Side-chain swaps in a minibinder against a NIPSNAP protein

The target is a NIPSNAP protein from Burkholderiales.

Target sequence: MAIYELRTYSVVVGKMGEVTELYKSLGWPALAKHPQKLVGYFTGDIGAINEIIHLWKFDDDADRRSFWNGVFGDDQFMAFAKQLRPLLKHQENKLMLAAPWGPHP

Starting binder: DRAILAALERRARSLLDQLDRLSGSASPESRERVARRAHWLQDLFSGGKGAAEGYLLAPDDDDEDNEAALAFRIRHSRRLVQNLEDILAEWRR

In silico complex, binder last:
Amino acid sequence: MAIYELRTYSVVVGKMGEVTELYKSLGWPALAKHPQKLVGYFTGDIGAINEIIHLWKFDDDADRRSFWNGVFGDDQFMAFAKQLRPLLKHQENKLMLAAPWGPHP
Amino acid sequence: DRAILAALERRARSLLDQLDRLSGSASPESRERVARRAHWLQDLFSGGKGAAEGYLLAPDDDDEDNEAALAFRIRHSRRLVQNLEDILAEWRR
């Protein structure tokens, strides 16, 4: 059964520009090397403006764990993560299943 | 704090033991619900450096845990413990 993961990162006020450049220059190039599980990346506009929101889809829990093992085992990604951490103030992770109604990605 | 997280870990282990004892009559889907939560809790109790829960607020080599990382672990562990309590109540009906 497919599992969806929503990650919401709250960015320190005033640091969205720096976080954006870090993702563009280092974060995304590292992530792009791994299997395509990403549904989409978004930034906050109305509500909380200093947020990065991203949604992932996995075939099952084993696929999810395998994917993150690969990403967190990647030295290029971890170099990015080390620079990103001090720019974040809060993180929320949520695992979800597709509702039995309507469309889902 | 760390004391809160330790208490949540003890409670989670107790709940998982009770669920395991009742698992023979639970559906495969219901057992999977428990297994997913157990995996997540394992990562949260191990400092969040496990792949499945990989969170960017993990402590570095010079730090045990920072306040934000500890708060993250407590928040998510508390929700998962509550989930396990609810599932256990369902299985005992």
């Amino acid at each position: 059964m497919a599992i969806y993961e929503l990650r919401t990162y709250s960015v320190v006020v005033g640091k969205m520009g720096e976080v954006t450049e870090l993702y563009k220059s280092l974060g995304w190039p590292a992530l792009a090397k791994h299997p395509q599980k990403l549904v989409g990346y978004f930034t906050g506009d109305i509500g909380a403006i200093n947020e990065i929101i991203h949604l992932w889809k996995f075939d099952d829990d084993a696929d999810r764990r395998s994917f993150w093992n690969g990403v967190f085992g990647d030295d290029q990604f971890m170099a990015f993560a080390k620079q990103l951490r001090p720019l974040l103030k809060h993180q929320e992770n949520k695992l979800m299943l597709a509702a039995p109604w309507g469309p889902h990605p | 704090d760390r004391a809160i997280l330790a208490a949540l870990e003890r409670r989670a282990r107790s709940l998982l033991d009770q669920l395991d004892r009742l698992s023979g009559s639970a559906s495969p889907e219901s057992r999977e619900r428990v297994a997913r939560r157990a995996h997540w809790l394992q990562d949260l109790f191990s400092g969040g450096k496990g792949a499945a829960e990989g969170y960017l607020l993990a402590p570095d080599d010079d730090d045990e845990d920072n306040e934000a990382a500890l708060a993250f672990r407590i928040r998510h562990s508390r929700r998962l413990v509550q989930n396990l309590e609810d599932i256990l109540a369902e299985w005992r009906r």

All structures and binding outcomes here are computed predictions, not measurements.

Step 1. Swapping A58V and A68T into the starting binder, the first parent, leaves the calculation indifferent. In the binder's loop, V58 only grazes target R85, as alanine did, and position 68 in helix 3 still has no lasting partner. The parent stays.

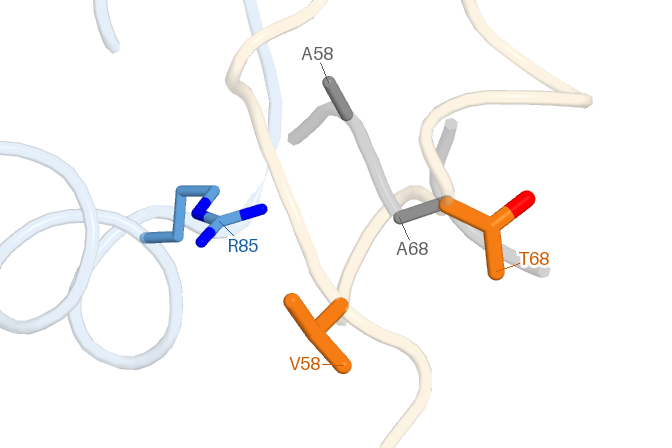
A58V and A68T near target R85, with the old binder laid onto the new pose, old side chains gray, new ones orange and target residues blue. Only one of the repeated predictions is pictured each time, with dashes for its possible hydrogen bonds; some don't hold up in repeat predictions, and the text doesn't count them.

Step 2. A52S with R79Q is neither favored nor disfavored, and the parent is kept. Loop residue 52 loses its contact with target R65, while neutral Q79 in helix 3 gives up the salt bridge to target E92. Neither interaction seems essential in this parent.

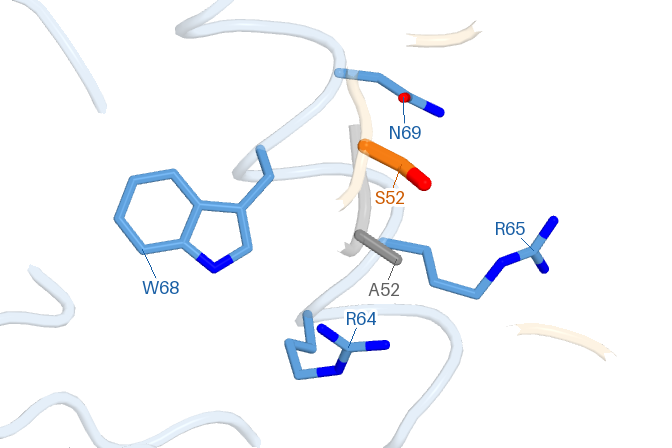
A52S beside target R64, R65, W68 and N69.

Step 3. L56F makes little difference to the calculation and is not retained. The loop leucine sat in a hydrophobic pocket formed by target Y9, A81 and L84, whereas the ring lies against target H90 and Q91. A new salt bridge from binder D63 to target R85 may offset leaving the pocket.

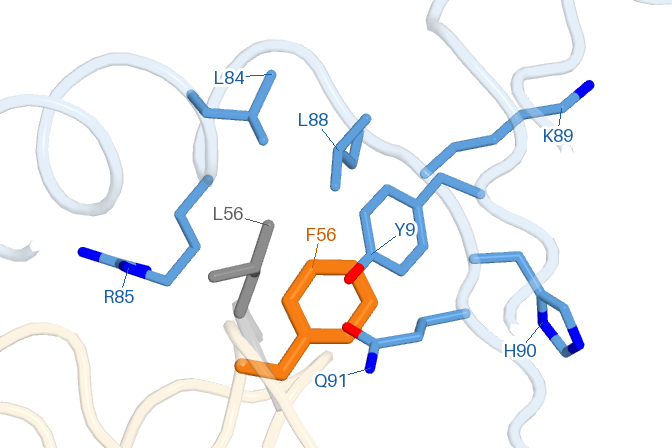
L56F with target residues including Y9, L84, H90 and Q91.

Step 4. The calculation favors E53R, L57I, D61P and A68K together, making this the new parent. In the loop, R53 trades a salt bridge with target R64 for contact with target F72. I57 leaves target L88 but gains a backbone hydrogen bond to target Q91, and P61 remains unengaged. From helix 3, the long K68 side chain donates a hydrogen bond to the target's L88 backbone, which alanine cannot do. No single swap can be credited.

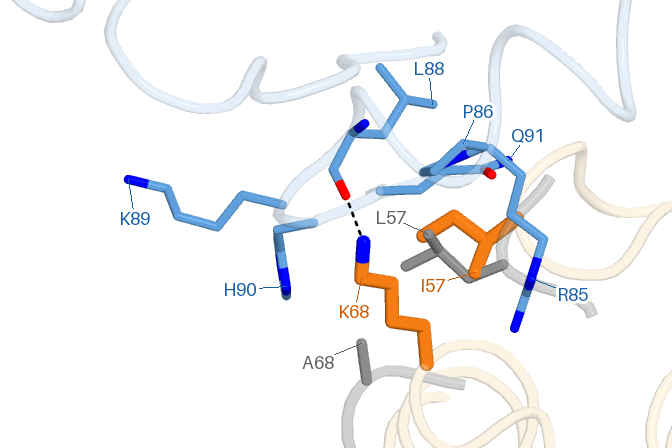
L57I and A68K beside target R85, L88, H90 and Q91.

Step 5. A58F is strongly disfavored and is dropped. The alanine only brushed target R85, and with phenylalanine the complex cannot be modelled reliably. The loop may have no way to accommodate the ring in this parent.

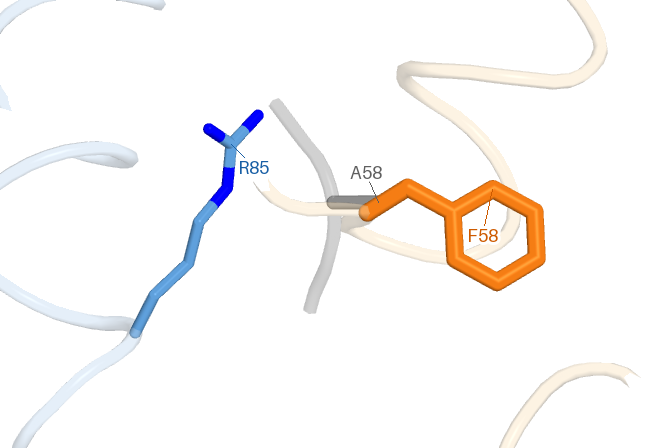
A58F near target R85.

Step 6. R53E with G54R is also heavily disfavored, so the parent stands. R53 had rested against target F72, and the G54 backbone had hydrogen-bonded to target R7 and N93. The variant yields no trustworthy pose. An arginine at 54 might crowd the loop or repel target R7, but the swaps cannot be separated.

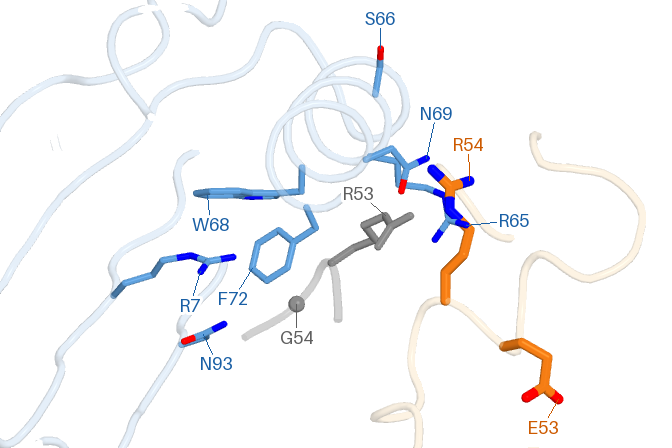
R53E and G54R near target R7, F72 and N93, with the variant laid onto the earlier design's pose.

Step 7. The calculation disfavors G54H with R75H, and both are discarded. H54 keeps the backbone bonds to target R7 and N93 and adds one to Q91. In helix 3, however, R75 had touched target H90, bonded to the Q91 backbone and formed a salt bridge with E92. The shorter, mostly neutral histidine manages only a hydrogen bond to E92, which may contribute to the decline.

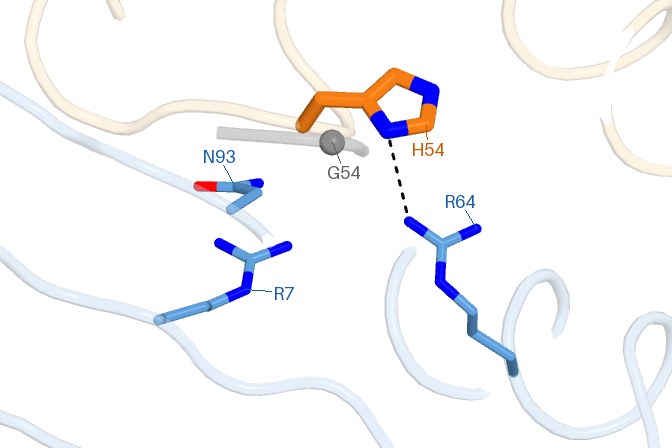
G54H with target R7, R64 and N93.

Step 8. W40I and I57F are favored, and the pair passes into the parent. In helix 2, tryptophan had covered target E5, R64, N93 and L95, while isoleucine only skims R64, R65 and L95. F57 gives up target H90 and the backbone bond to Q91, and now lies against R85, L88 and Q91. The ring may suit these nonpolar surfaces, or the smaller residue 40 may let the binder settle differently.

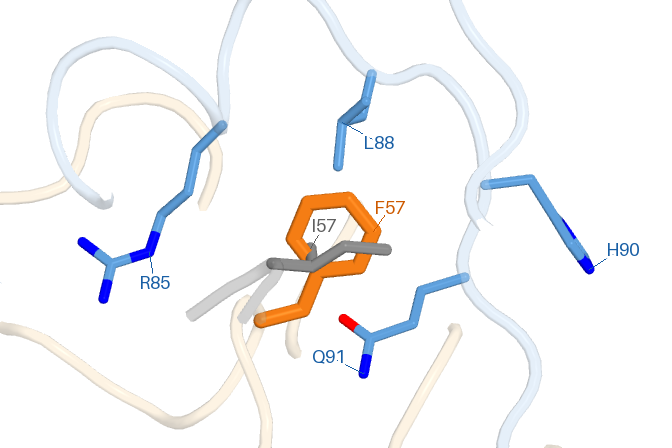
I57F among target R85, L88, H90 and Q91.

Step 9. A58F, tried on this parent, is favored by the calculation and carried forward. Where alanine had no stable contact, F58 spreads over target L88, K89, H90 and Q91, with a backbone hydrogen bond to Q91. Binder F57 shifts too, reaching target F72 and F77 and bonding through its backbone to R85. Binder D43 loses its salt bridge to target R65. The same swap was strongly disfavored in step 5, so its value appears to depend on I40, F57 or both.

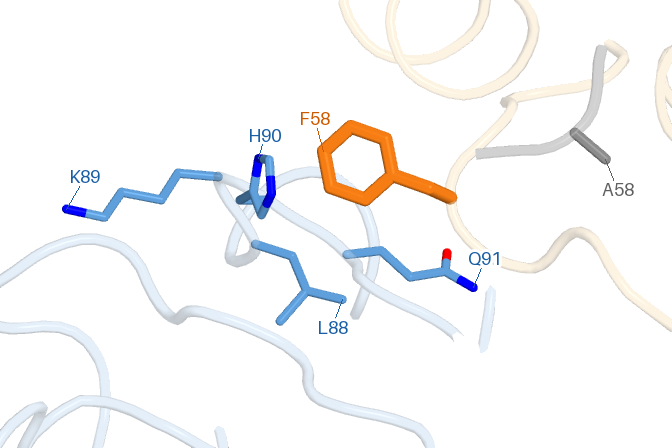
A58F against target L88, K89, H90 and Q91, with the old binder laid onto the new pose.

Step 10. The loop swaps G54S, F57L, F58L and P59A are disfavored as a set and left behind. S54 adds contact with target W68, and A59 preserves proline's backbone bond to target R85. L57 still occupies the pocket at target Y9, F77, A81 and L84 but misses F72, R85 and L88 as contact surfaces, while L58 trades target K89 for R85. Leucines may fill the site less completely than rings, and losing proline may loosen the loop.

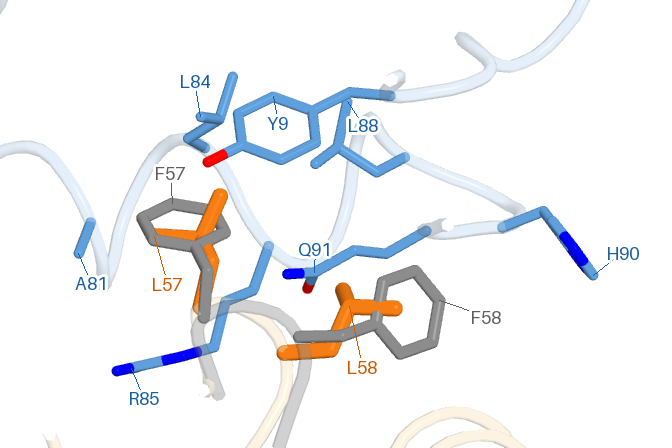
F57L and F58L with target Y9, A81, L84, R85, L88, H90 and Q91.

Step 11. G50A with G54S is sharply disfavored, leaving the parent unchanged. Loop position 50 stays off the target, and S54 gains a hydrogen bond to target R64. Salt bridges to target R65 and R85 also appear, yet binder F57 and F58 lose their backbone bonds to target R85 and Q91. Glycine permits backbone angles that other residues resist, so these swaps may distort the loop.

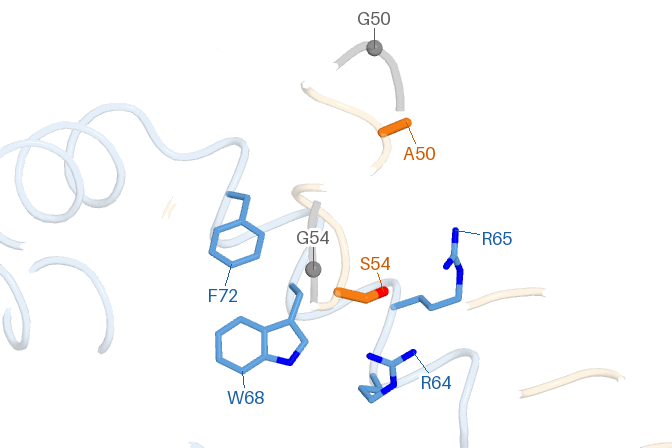
G54S and G50A near target R64, R65, W68 and F72.

Step 12. The calculation strongly disfavors G54W with R75T, and neither is kept. Bulky W54 loses the backbone bond to target R7 and makes only glancing contact with R7 and F72. Short T75 reaches neither target Q91 nor E92. Binder H39, I40 and Y55 also lose their contacts with target D61, L95 and N93, respectively, suggesting a wider disturbance.

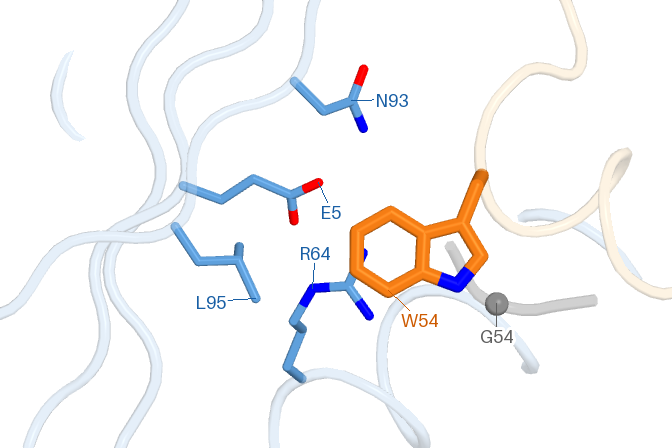
G54W near target E5, R64, N93 and L95, with the old binder laid onto the new pose.

Step 13. G50A with F57I is disfavored, so the parent holds. A50 again has no target partner. I57 retains target Y9 and A81 and picks up Q91, but loses its side-chain contacts with F72, F77, L84, R85 and L88. A short, branched side chain probably cannot span this pocket as the ring does, though G50A may share the cost.

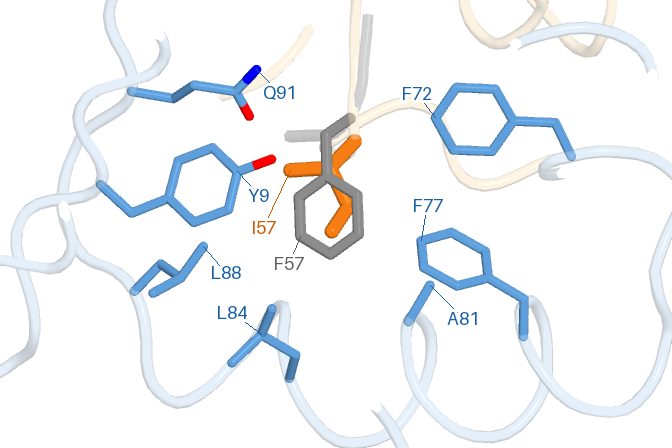
F57I with target Y9, F72, F77, A81, L84, L88 and Q91.

Step 14. Q42E comes out level with the parent and is not adopted. Neither side chain at this helix 2 position engages the target consistently. A salt bridge appears between binder D60 and target R85 without a clear predicted benefit.

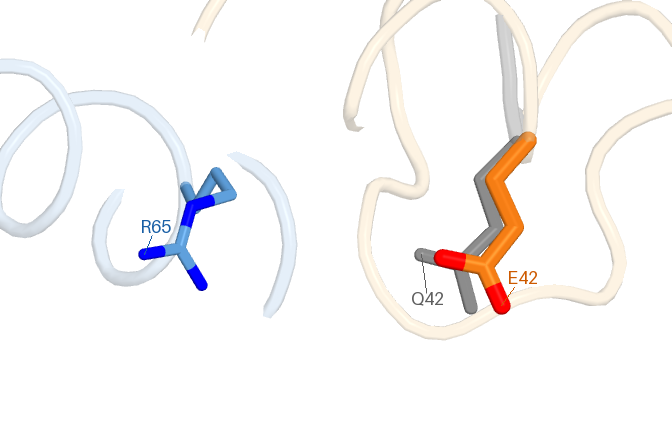
Q42E near target R65.

Step 15. The calculation disfavors G54S combined with F57I, and the parent remains. S54 gains hydrogen bonds to target R64 and leans on W68, while I57 touches only target Y9 and Q91 and loses the backbone bond to R85. The added polar contacts seem unable to repay a poorly filled pocket or a less flexible loop.

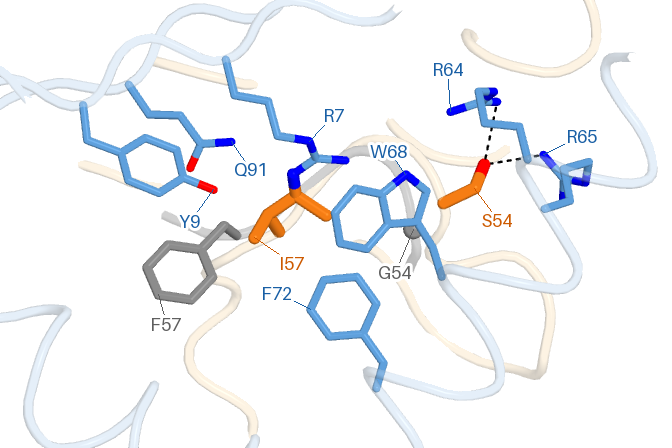
F57I and G54S with target R7, Y9, R64, R65, W68, F72 and Q91.

Step 16. G48D is disfavored and set aside. This loop position has no persistent target contact before or after, yet binder F57 loses target Y9, F72 and its backbone bond to R85. Binder F58 and D60 gain contacts with that arginine. The likely cause is indirect, with a change in loop shape unseating the ring at 57.

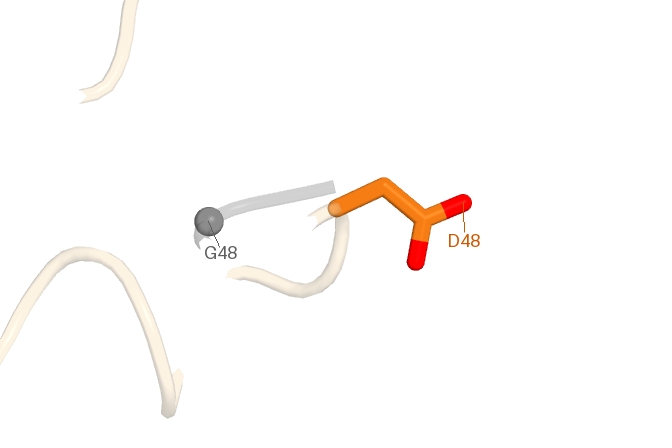
G48D, with no target residue close enough to be drawn.

Step 17. K68R, although conservative, is disfavored by the calculation, and lysine stays. Both side chains hydrogen-bond from helix 3 to the target's L88 backbone, so the contacts do not explain the difference.

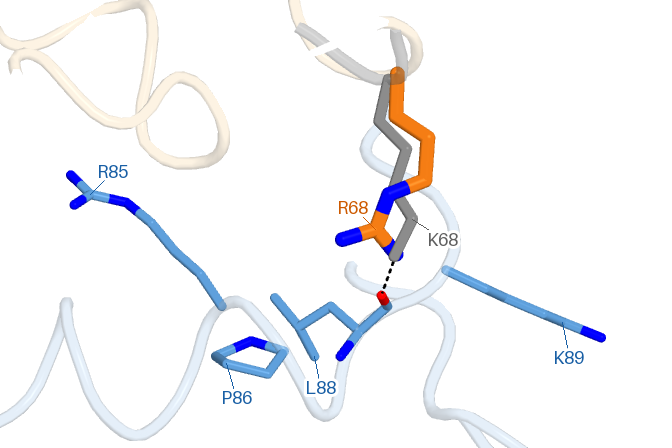
K68R beside target R85, P86, L88 and K89.

The best design is the parent from step 9, carrying W40I, E53R, L57F, A58F, D61P and A68K. The calculation favors it by a wide margin over the start and models its interface with confidence.

Final binder: DRAILAALERRARSLLDQLDRLSGSASPESRERVARRAHILQDLFSGGKGAARGYLFFPDPDDEDNEKALAFRIRHSRRLVQNLEDILAEWRR

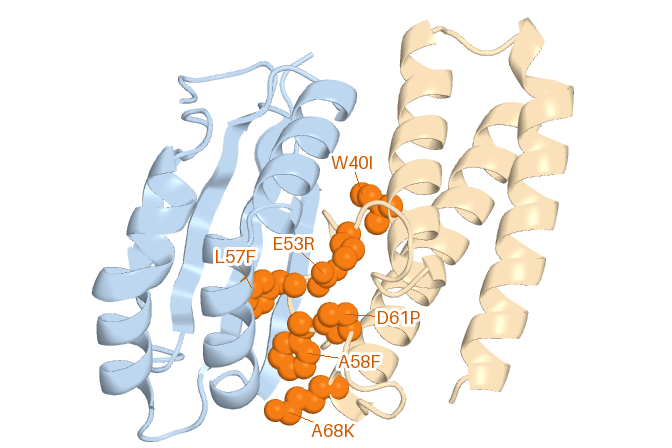
The final complex, with the target pale blue, the binder pale orange and side chains that differ from the start as orange spheres.

Against this target, the predictions favor a loop bearing adjacent aromatic rings. Binder F57 fills the pocket lined by target Y9, F72, F77, A81, L84, R85 and L88, while F58 covers target L88 through Q91. The second ring is favored only once I40 and F57 are present. The loop's backbone also matters, with binder G54, Y55, F57, F58 and P59 hydrogen-bonding to target R7, N93, R85 and Q91.

Around that core, the favored design places binder R53 on target F72, a compact hydrophobic I40 on target L95 and binder F72 on target Q91 and N93. Long, positive side chains serve helix 3. Lysine at 68, preferred over arginine, reaches the target's L88 backbone, and R75 reaches target Q91 and E92. The salt bridge from binder R79 to target E92 appears less critical.

The predictions argue against smaller aliphatic residues in place of the rings, against shortening binder R75 and against replacing binder glycines 48, 50 and 54, although of these swaps only G48D is tested alone. Extra salt bridges and hydrogen bonds bring no predicted gain when they come with a loop that is less well seated.